The target is a G domain-containing protein from Bacillota.

Target sequence: MLNIRIGVVGNCVAGKSTLVTALRDKGYNAVNIPQEHSVSKKFWRRLTPDVIIYLRCTLETARQRRRIPWGQERLDEQWELLAEVREAAHIMILTDALTKEQVLAVAEQALSQYTQKEIN

Starting binder sequence: HRIRRLFRRIARGLIKIIEFFLNAREALQDRLDEVKMRRAEAEDDDDDDERERLEREEKLLKRIIKFLKRVIKARYDLLEDVVEEHRRFLRRHQ

The predicted pose of the binder on its target:
């Protein structure tokens, strides 16, 4: 399998743990990049991801997926707190209209650009 | 060479510890969100026993999350110290 380290980050309820699990089941070296930035907005760099996938969804989608006590202000806050890793991301997936299987398929297609084509 | 490997080993271990605690905090925050919603449902259902149980769980989760934030900070500060000592060592031996 591919030896690249894939970091998955995104807003709460965007589908990070589901995608990480699915990628690992396929043999990828995938890890969650935690949303916590209370001590450093740059800690994700210490996890040394080779490719970063940023997952995003709207509040409407989050509420359909999970009964949550927070609103748009929390998502806006997360968007700003994650700005640095978001700007570093190689792949952005909007998960609003996608099943978990479709998110995996989109991720795998996008990852192919980073894995097996070593061009001089 | 031996000392350079030691610095890298210590830093790598701290990174893994910090990663573990950050993932744990994230999972506990998800649980806290769930508990808040279930408490509201218990209130709507006039289930005082369940509401009180969930209020206690909510308070406990908040305390654990706050504690994890302090532990994470302590480990991060130590990591930065180790990284700085490593840089200082490398400058002396280049």
């Amino acid at each position: 399998m591919l030896n690249i380290r894939i970091g998955v980050v995104g807003n709460c309820v965007a589908g990070k743990s589901t995608l990480v699990t699915a990628l690992r089941d396929k043999g990828y070296n995938a890890v969650n990049i935690p949303q916590e930035h209370s001590v450093s907005k740059k800690f994700w760099r210490r996890l040394t991801p080779d490719v970063i996938i940023y997952l995003r969804c709207t509040l409407e989608t989050a509420r359909q997926r999970r009964r949550i006590p927070w609103g748009q202000e929390r998502l806006d806050e997360q968007w700003e707190l994650l700005a640095e890793v978001r700007e570093a991301a190689h792949i952005m997936i909007l998960t609003d209209a996608l099943t978990k299987e479709q998110v995996l398929a989109v991720a795998e297609q996008a990852l192919s650009q980073y894995t097996q084509k070593e061009i001089n | 060479h031996r000392i350079r490997r030691l610095f890298r080993r210590i830093a790598r271990g701290l990174i893994k510890i910090i990663e573990f605690f950050l993932n744990a905090r994230e999972a506990l925050q998800d649980r806290l969100d769930e508990v808040k919603m279930r408490r509201a449902e218990a209130e709507d259902d006039d289930d005082d026993d369940e509401r009180e149980r969930l209020e206690r769980e909510e308070k406990l989760l908040k305390r654990i999350i706050k504690f994890l934030k302090r532990v994470i900070k302590a480990r991060y500060d130590l990591l930065e110290d180790v990284v700085e000592e490593h840089r200082r060592f490398l400058r002396r031996h280049q």

All structures here are computed, and the effect of each mutation is inferred from the predicted interface rather than measured.

Trial 1 changes E to A at position 26, in the binder's first helix. E26 forms a salt bridge with the target's K16 and hydrogen bonds to its N32 and the backbone of its Q35. How does alanine compare?

Result: The predicted effect is strongly negative, so the starting design remains the incumbent, the best so far. The variant has no reliable placement on the target. A methyl group can neither pair with a charge nor form hydrogen bonds, so the mutation probably removes a polar anchor.

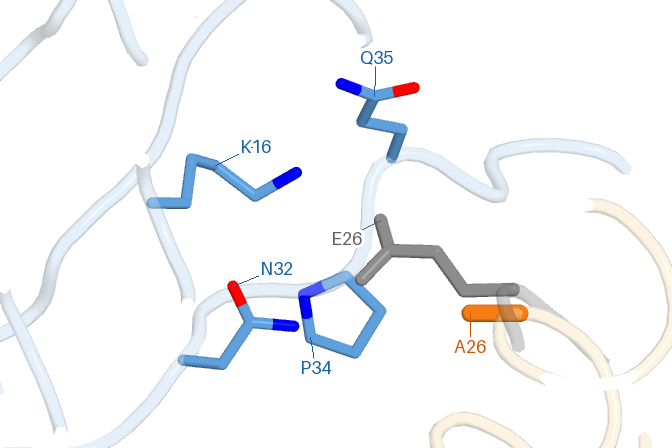
E to A at position 26, overlaid on the earlier pose near target K16, N32 and Q35, with the old side chain gray, the new one orange and target residues blue. Here and below, any dashes link polar atoms that lie close in one sampled model; a bond that most other predictions lack is treated as absent in the text.

Trial 2 changes K to Y at position 73, in the binder's second helix. K73 rests against V39 in a target loop. What happens with an aromatic ring here?

Result: The effect is large and negative, with no dependable bound arrangement predicted. Lysine's slim, flexible chain may fit beside V39 where a rigid ring cannot, although the lost charge could also matter.

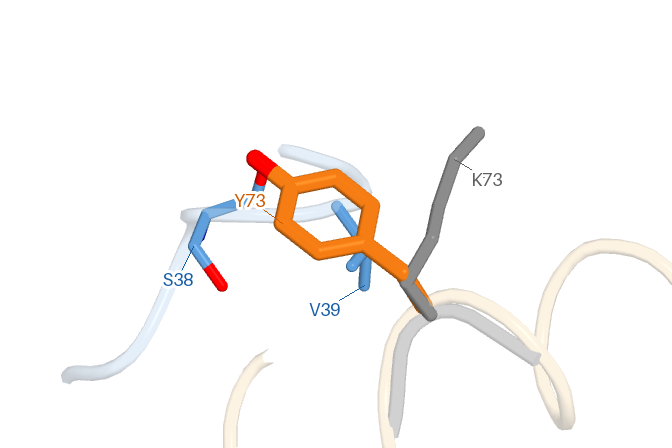
K to Y at position 73, overlaid on the earlier pose beside target S38 and V39.

Trial 3 changes D to E at position 30, in the first helix. D30 forms a salt bridge with the target's R66. Does the length of the acid matter?

Result: The predicted effect is neutral, and the incumbent stays. E30 makes the same salt bridge. Arginine is long and flexible, and can probably adjust to either acid.

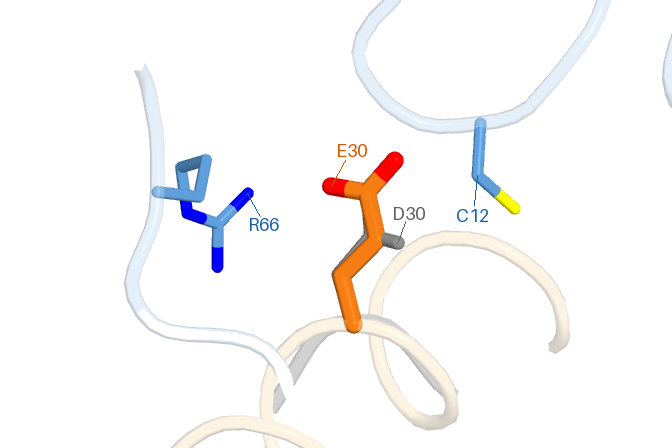
D to E at position 30, with target C12 and R66.

Trial 4 changes M to V at position 37, further along the first helix. M37 lies against the target loop formed by R67, I68 and P69. How does a shorter, branched side chain fare?

Result: The prediction is essentially unchanged, and M37 is retained. V37 touches the same loop residues, suggesting that a smaller nonpolar group suffices. Elsewhere, the binder's R38 comes near the like-charged target R67, and its I15 loses contact with target F43, at no evident net cost.

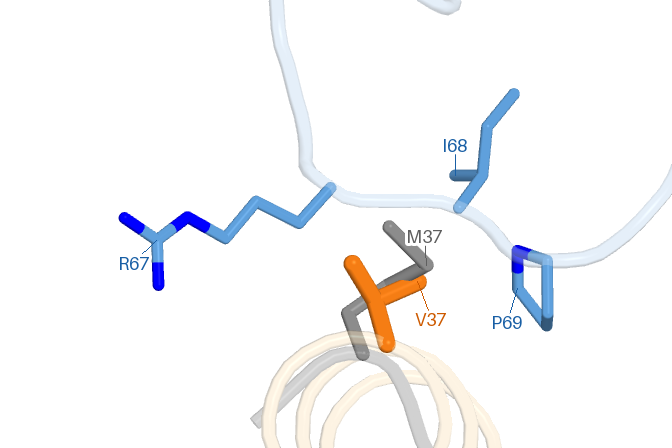
M to V at position 37, with target R67, I68 and P69.

Trial 5 changes Y to D at position 76, in the second helix. Y76 packs against the target's V39, S40 and F43 and hydrogen bonds to S40. What follows from exchanging the ring for a small acid?

Result: The predicted effect is neutral, leaving the incumbent in place. D76 keeps only the hydrogen bond to S40. Other binder residues gain contacts, E19 with target F43, K69 with V39 and L79 with R46, which may make up for the missing ring.

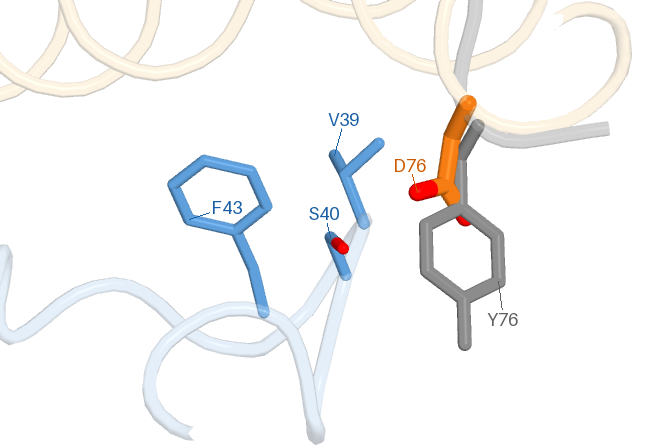
Y to D at position 76, with target V39, S40 and F43.

Trial 6 changes E to R at position 19, in the first helix. E19 lies against the target's L47 and has no salt bridge. What does reversing its charge do?

Result: The predicted effect is negative. R19 still touches L47 and also reaches target P34, but it sits close to the target's R24. The binder's E26 loses its hydrogen bond to target N32, and its K36 loses contact with P69. Repulsion between the arginines may be nudging the helix out of place.

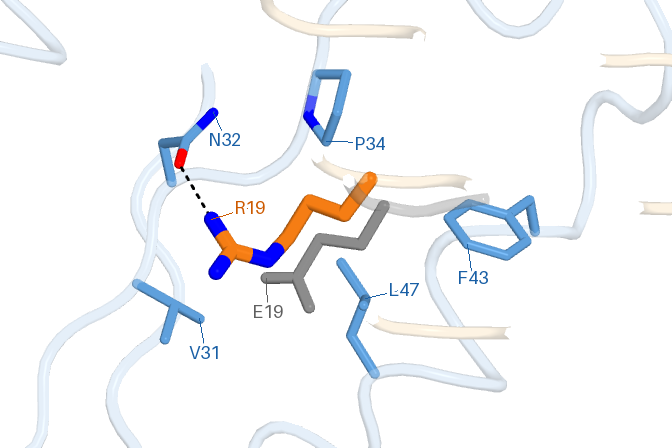
E to R at position 19, with target V31, N32, P34, F43 and L47.

Trial 7 changes D to L at position 30. The incumbent's aspartate pairs with the target's R66. How does a nonpolar residue of similar size compare?

Result: A strongly negative effect is predicted, and the binder's position on the target becomes uncertain. Leucine offers R66 no opposite charge. Since glutamate is tolerated here, charge appears to count for more than exact shape.

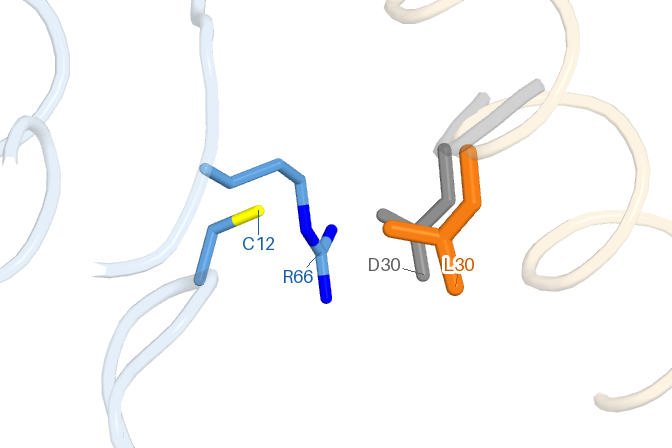
D to L at position 30, overlaid on the earlier pose near target C12 and R66.

Trial 8 changes E to D at position 41, in the first helix. E41 forms a salt bridge with the target's R67. What comes of shortening this acid?

Result: The predicted effect is positive, and the variant becomes the incumbent, carrying D41 into what follows. The salt bridge with R67 remains, so the contacts alone do not explain the gain. A shorter side chain may give up less freedom of movement when it pairs.

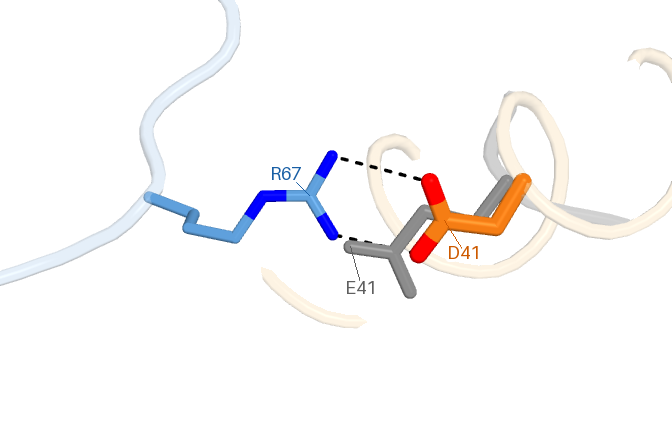
E to D at position 41, with target R67.

Trial 9 changes Y to H at position 76. The tyrosine lies against the target's V39, S40 and F43, with a hydrogen bond to S40. How does a smaller ring fare?

Result: There is no appreciable predicted effect, so Y76 stays. H76 touches V39 and S40 but gives up F43 and the hydrogen bond, while the binder's L79 gains contact with target R46. As with aspartate, a neighbor may be compensating.

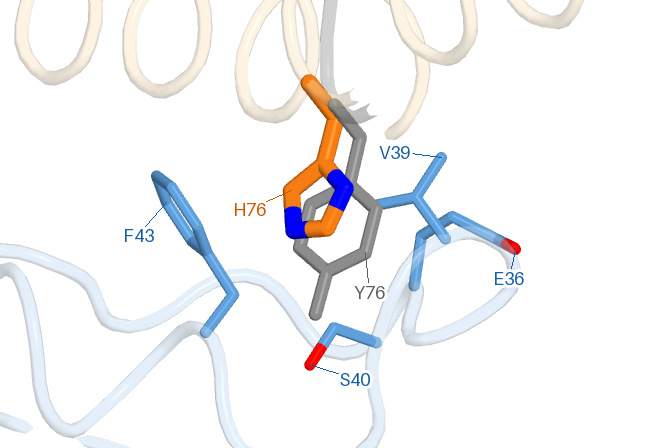
Y to H at position 76, with target E36, V39, S40 and F43.

Trial 10 changes E to D at position 34, in the first helix. E34 has no lasting contact with the target. What does a shorter acid do here?

Result: The predicted effect is neutral, and the mutation is not kept. D34 also has no stable partner, so the target probably sees little difference between them.

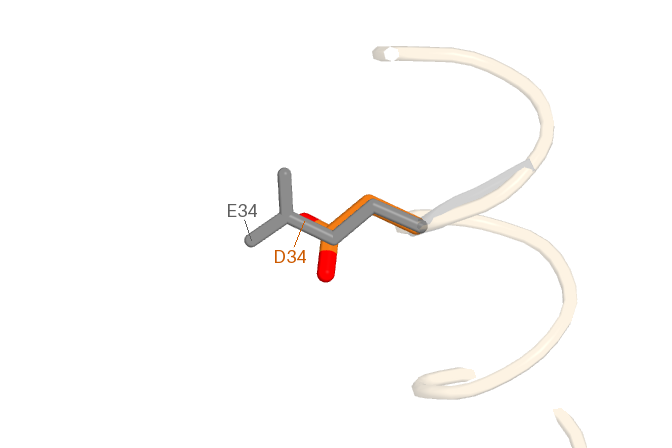
E to D at position 34, with no target residue near enough to be drawn.

Trial 11 changes M to E at position 37. The methionine packs against the target's R67, I68 and P69. How does an acid do beside this loop?

Result: The prediction shows a negative effect. E37 touches R67 without forming a salt bridge and loses I68 and P69. Together with the tolerance for valine, this suggests that the position needs a nonpolar surface, despite the nearby arginine.

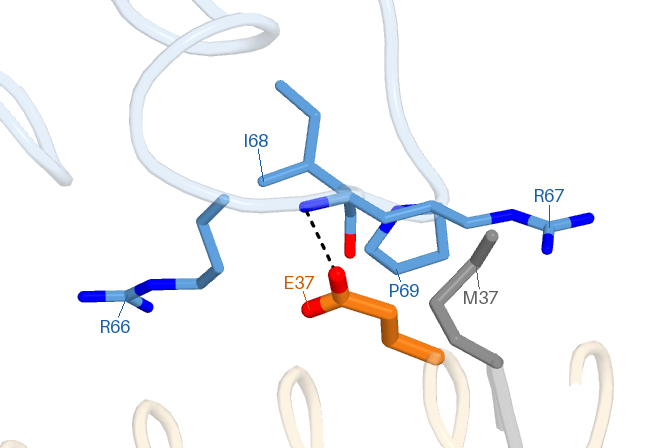
M to E at position 37, with target R66, R67, I68 and P69.

Trial 12 again changes D to E at position 30, now in a binder that has D41. D30 still pairs with the target's R66. Does the new background alter the answer?

Result: The predicted effect is once more neutral, and D30 is retained. E30 preserves the salt bridge, supporting the idea that either acid serves R66.

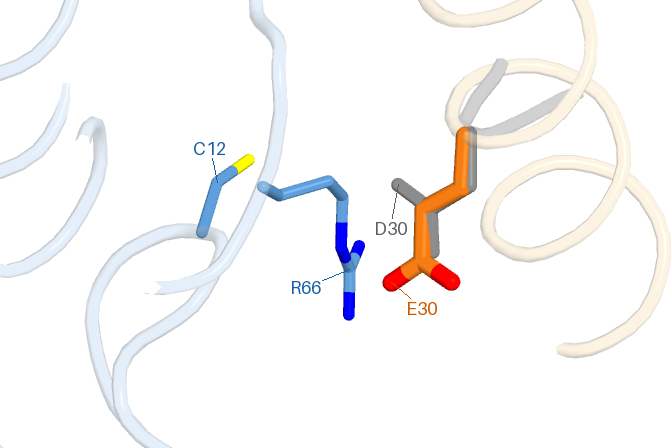
D to E at position 30, with target C12 and R66.

Trial 13 changes L to K at position 22, in the first helix. In the incumbent, L22 packs against the target's P34 and F43. What happens with a long, basic side chain?

Result: The predicted effect is sharply negative, and no trustworthy complex emerges. Burying a positive charge against proline and phenylalanine is probably costly, because neither replaces the water that the charge must shed.

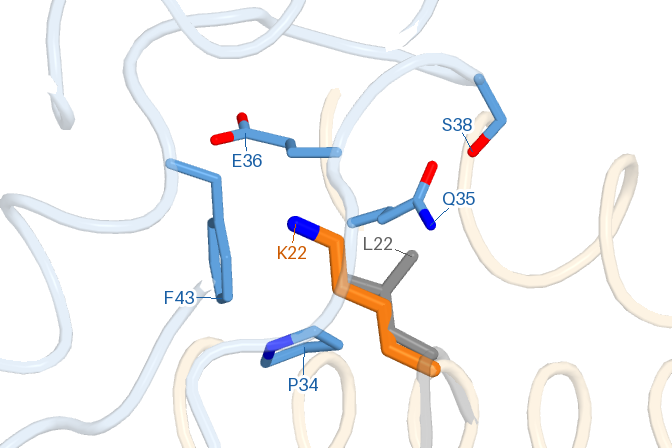
L to K at position 22, overlaid on the earlier pose among target P34, E36 and F43.

Trial 14 changes D to E at position 33, in the first helix. In the incumbent, D33 rests against the target's P69 and hydrogen bonds to its W70. What does the extra length do here?

Result: The predicted effect is large and negative. Yet E33 keeps those contacts and adds a salt bridge with target R74, while the binder's K36 loses touch with P69. These changes do not explain so large a drop, though the longer acid may push this stretch of helix away from the loop.

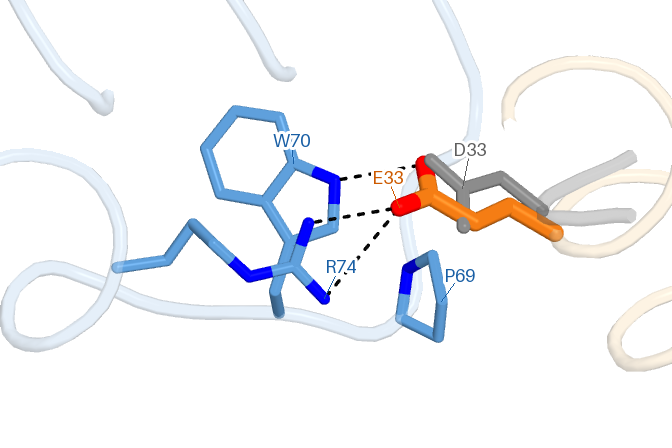
D to E at position 33, with target P69, W70 and R74.

Trial 15 changes E to K at position 26. The glutamate pairs with the target's K16 and hydrogen bonds to its N32 and Q35 backbone. How does a long side chain of opposite charge compare?

Result: The effect is strongly negative, with no convincing placement predicted. Lysine would face the like-charged K16 and cannot accept hydrogen bonds. Alanine also fares badly here, so losing the carboxylate is probably damaging enough by itself.

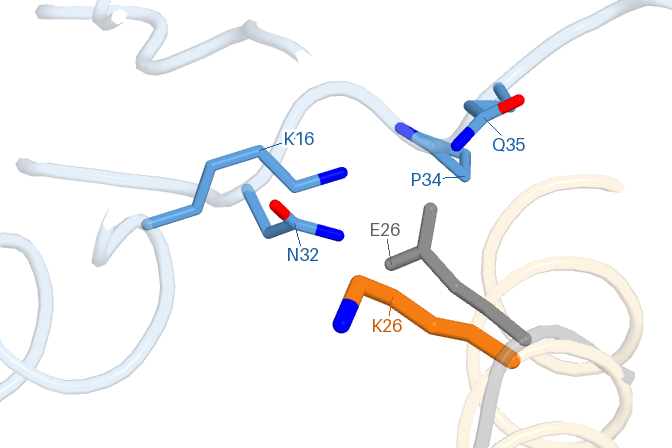
E to K at position 26, overlaid on the earlier pose near target K16, N32 and Q35.

Trial 16 changes L to N at position 79, in the second helix. L79 only grazes the target's F43 and R46. What does a polar amide do at this spot?

Result: A negative effect is predicted, even though N79 forms a hydrogen bond to R46. That bond may not repay the loss of nonpolar surface near F43, and asparagine also supports a helix less well than leucine.

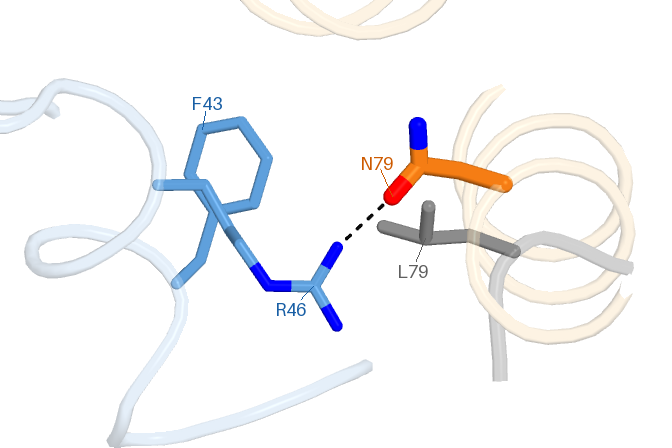
L to N at position 79, with target F43 and R46.

Trial 17 changes N to S at position 23, in the first helix. N23 hydrogen bonds to N32 in a target strand. How does a smaller polar residue fare?

Result: The predicted effect is negative. S23 makes no lasting contact with the target, and the binder's I15 loses touch with target F43. Serine is probably too short to reach N32.

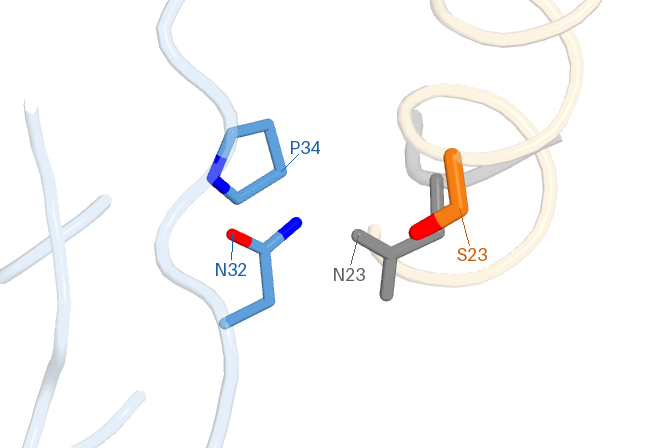
N to S at position 23, with target N32 and P34.

Trial 18 changes L to H at position 22. The leucine sits against the target's P34 and F43. What happens with a polar ring in its place?

Result: The predicted effect is positive, and this variant, with H22 and D41, becomes the incumbent. H22 keeps P34 and F43, touches target E36 and hydrogen bonds to target S40. The binder's Y76 gives up V39 and its own bond to S40, instead packing against target K42 and bonding to its backbone, while the binder's L79 settles against F43. Unlike lysine, histidine is flat and often uncharged, which probably lets it cover the nonpolar patch while bonding at its edge.

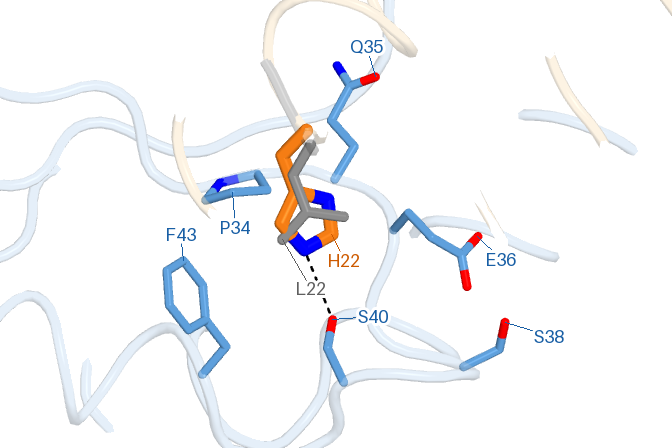
L to H at position 22, with target P34, E36, S40 and F43.

Trial 19 changes Y to V at position 76. Y76 now packs against the target's S40, K42 and F43 and hydrogen bonds to the K42 backbone. How does a small nonpolar residue compare?

Result: The effect is predicted to be negative. V76 merely brushes target V39 and S40. The binder's H22 and R25 lose contact with target E36, and its E26 no longer packs against Q35. Valine lacks the polar group that tyrosine, aspartate and histidine all offer this loop. However, the latter two are tested only alongside L22, so the tyrosine may simply matter more with H22 present.

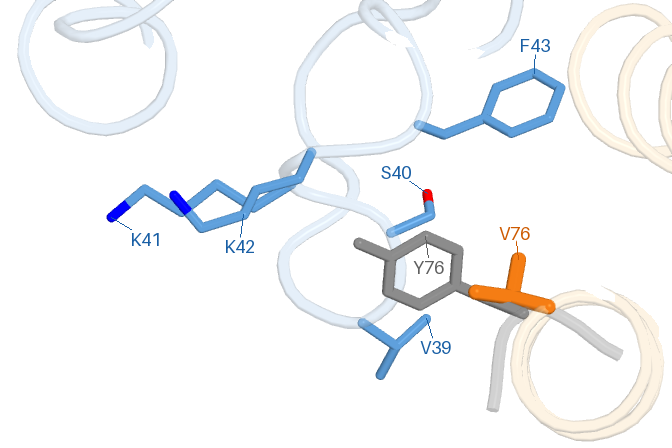
Y to V at position 76, with target V39, S40, K42 and F43.

The best design overall is the one from trial 18, combining E to D at position 41 with L to H at position 22. Relative to the start, the predicted effect is large and positive, and the interface is modelled with confidence.

Final binder sequence: HRIRRLFRRIARGLIKIIEFFHNAREALQDRLDEVKMRRADAEDDDDDDERERLEREEKLLKRIIKFLKRVIKARYDLLEDVVEEHRRFLRRHQ

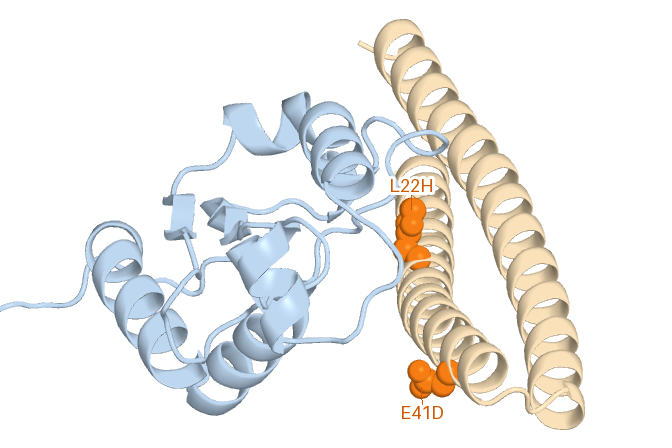
The whole final complex, with the target pale blue, the binder pale orange and the side chains that differ from the start as orange spheres.

The predictions favor a binder whose first helix presents acids to the target's basic residues: glutamate at binder position 26 for K16, either acid at 30 for R66, and aspartate at 41 for R67. Position 33 favors aspartate against target P69 and W70, near R74. Asparagine at 23 reaches target N32, and methionine or valine at 37 covers the target loop from R67 to P69.

Around the target's F43, the predictions favor histidine at binder position 22, leucine at 79 and, alongside that histidine, tyrosine at 76. Lysine at 73 suits the neighboring target V39. The binder's I15 and I18 also pack against F43, and its E80 pairs with target R46, though these positions are untested.

The predictions argue against positive charge at binder positions 19, 22 and 26, removing the acid at 26 or 30, and lengthening it at 33. They also disfavor serine at 23, glutamate at 37, tyrosine at 73, valine at 76 and asparagine at 79. An added hydrogen bond or salt bridge does not by itself improve the predicted fit, which appears to depend as much on side-chain length and on preserving nearby packing.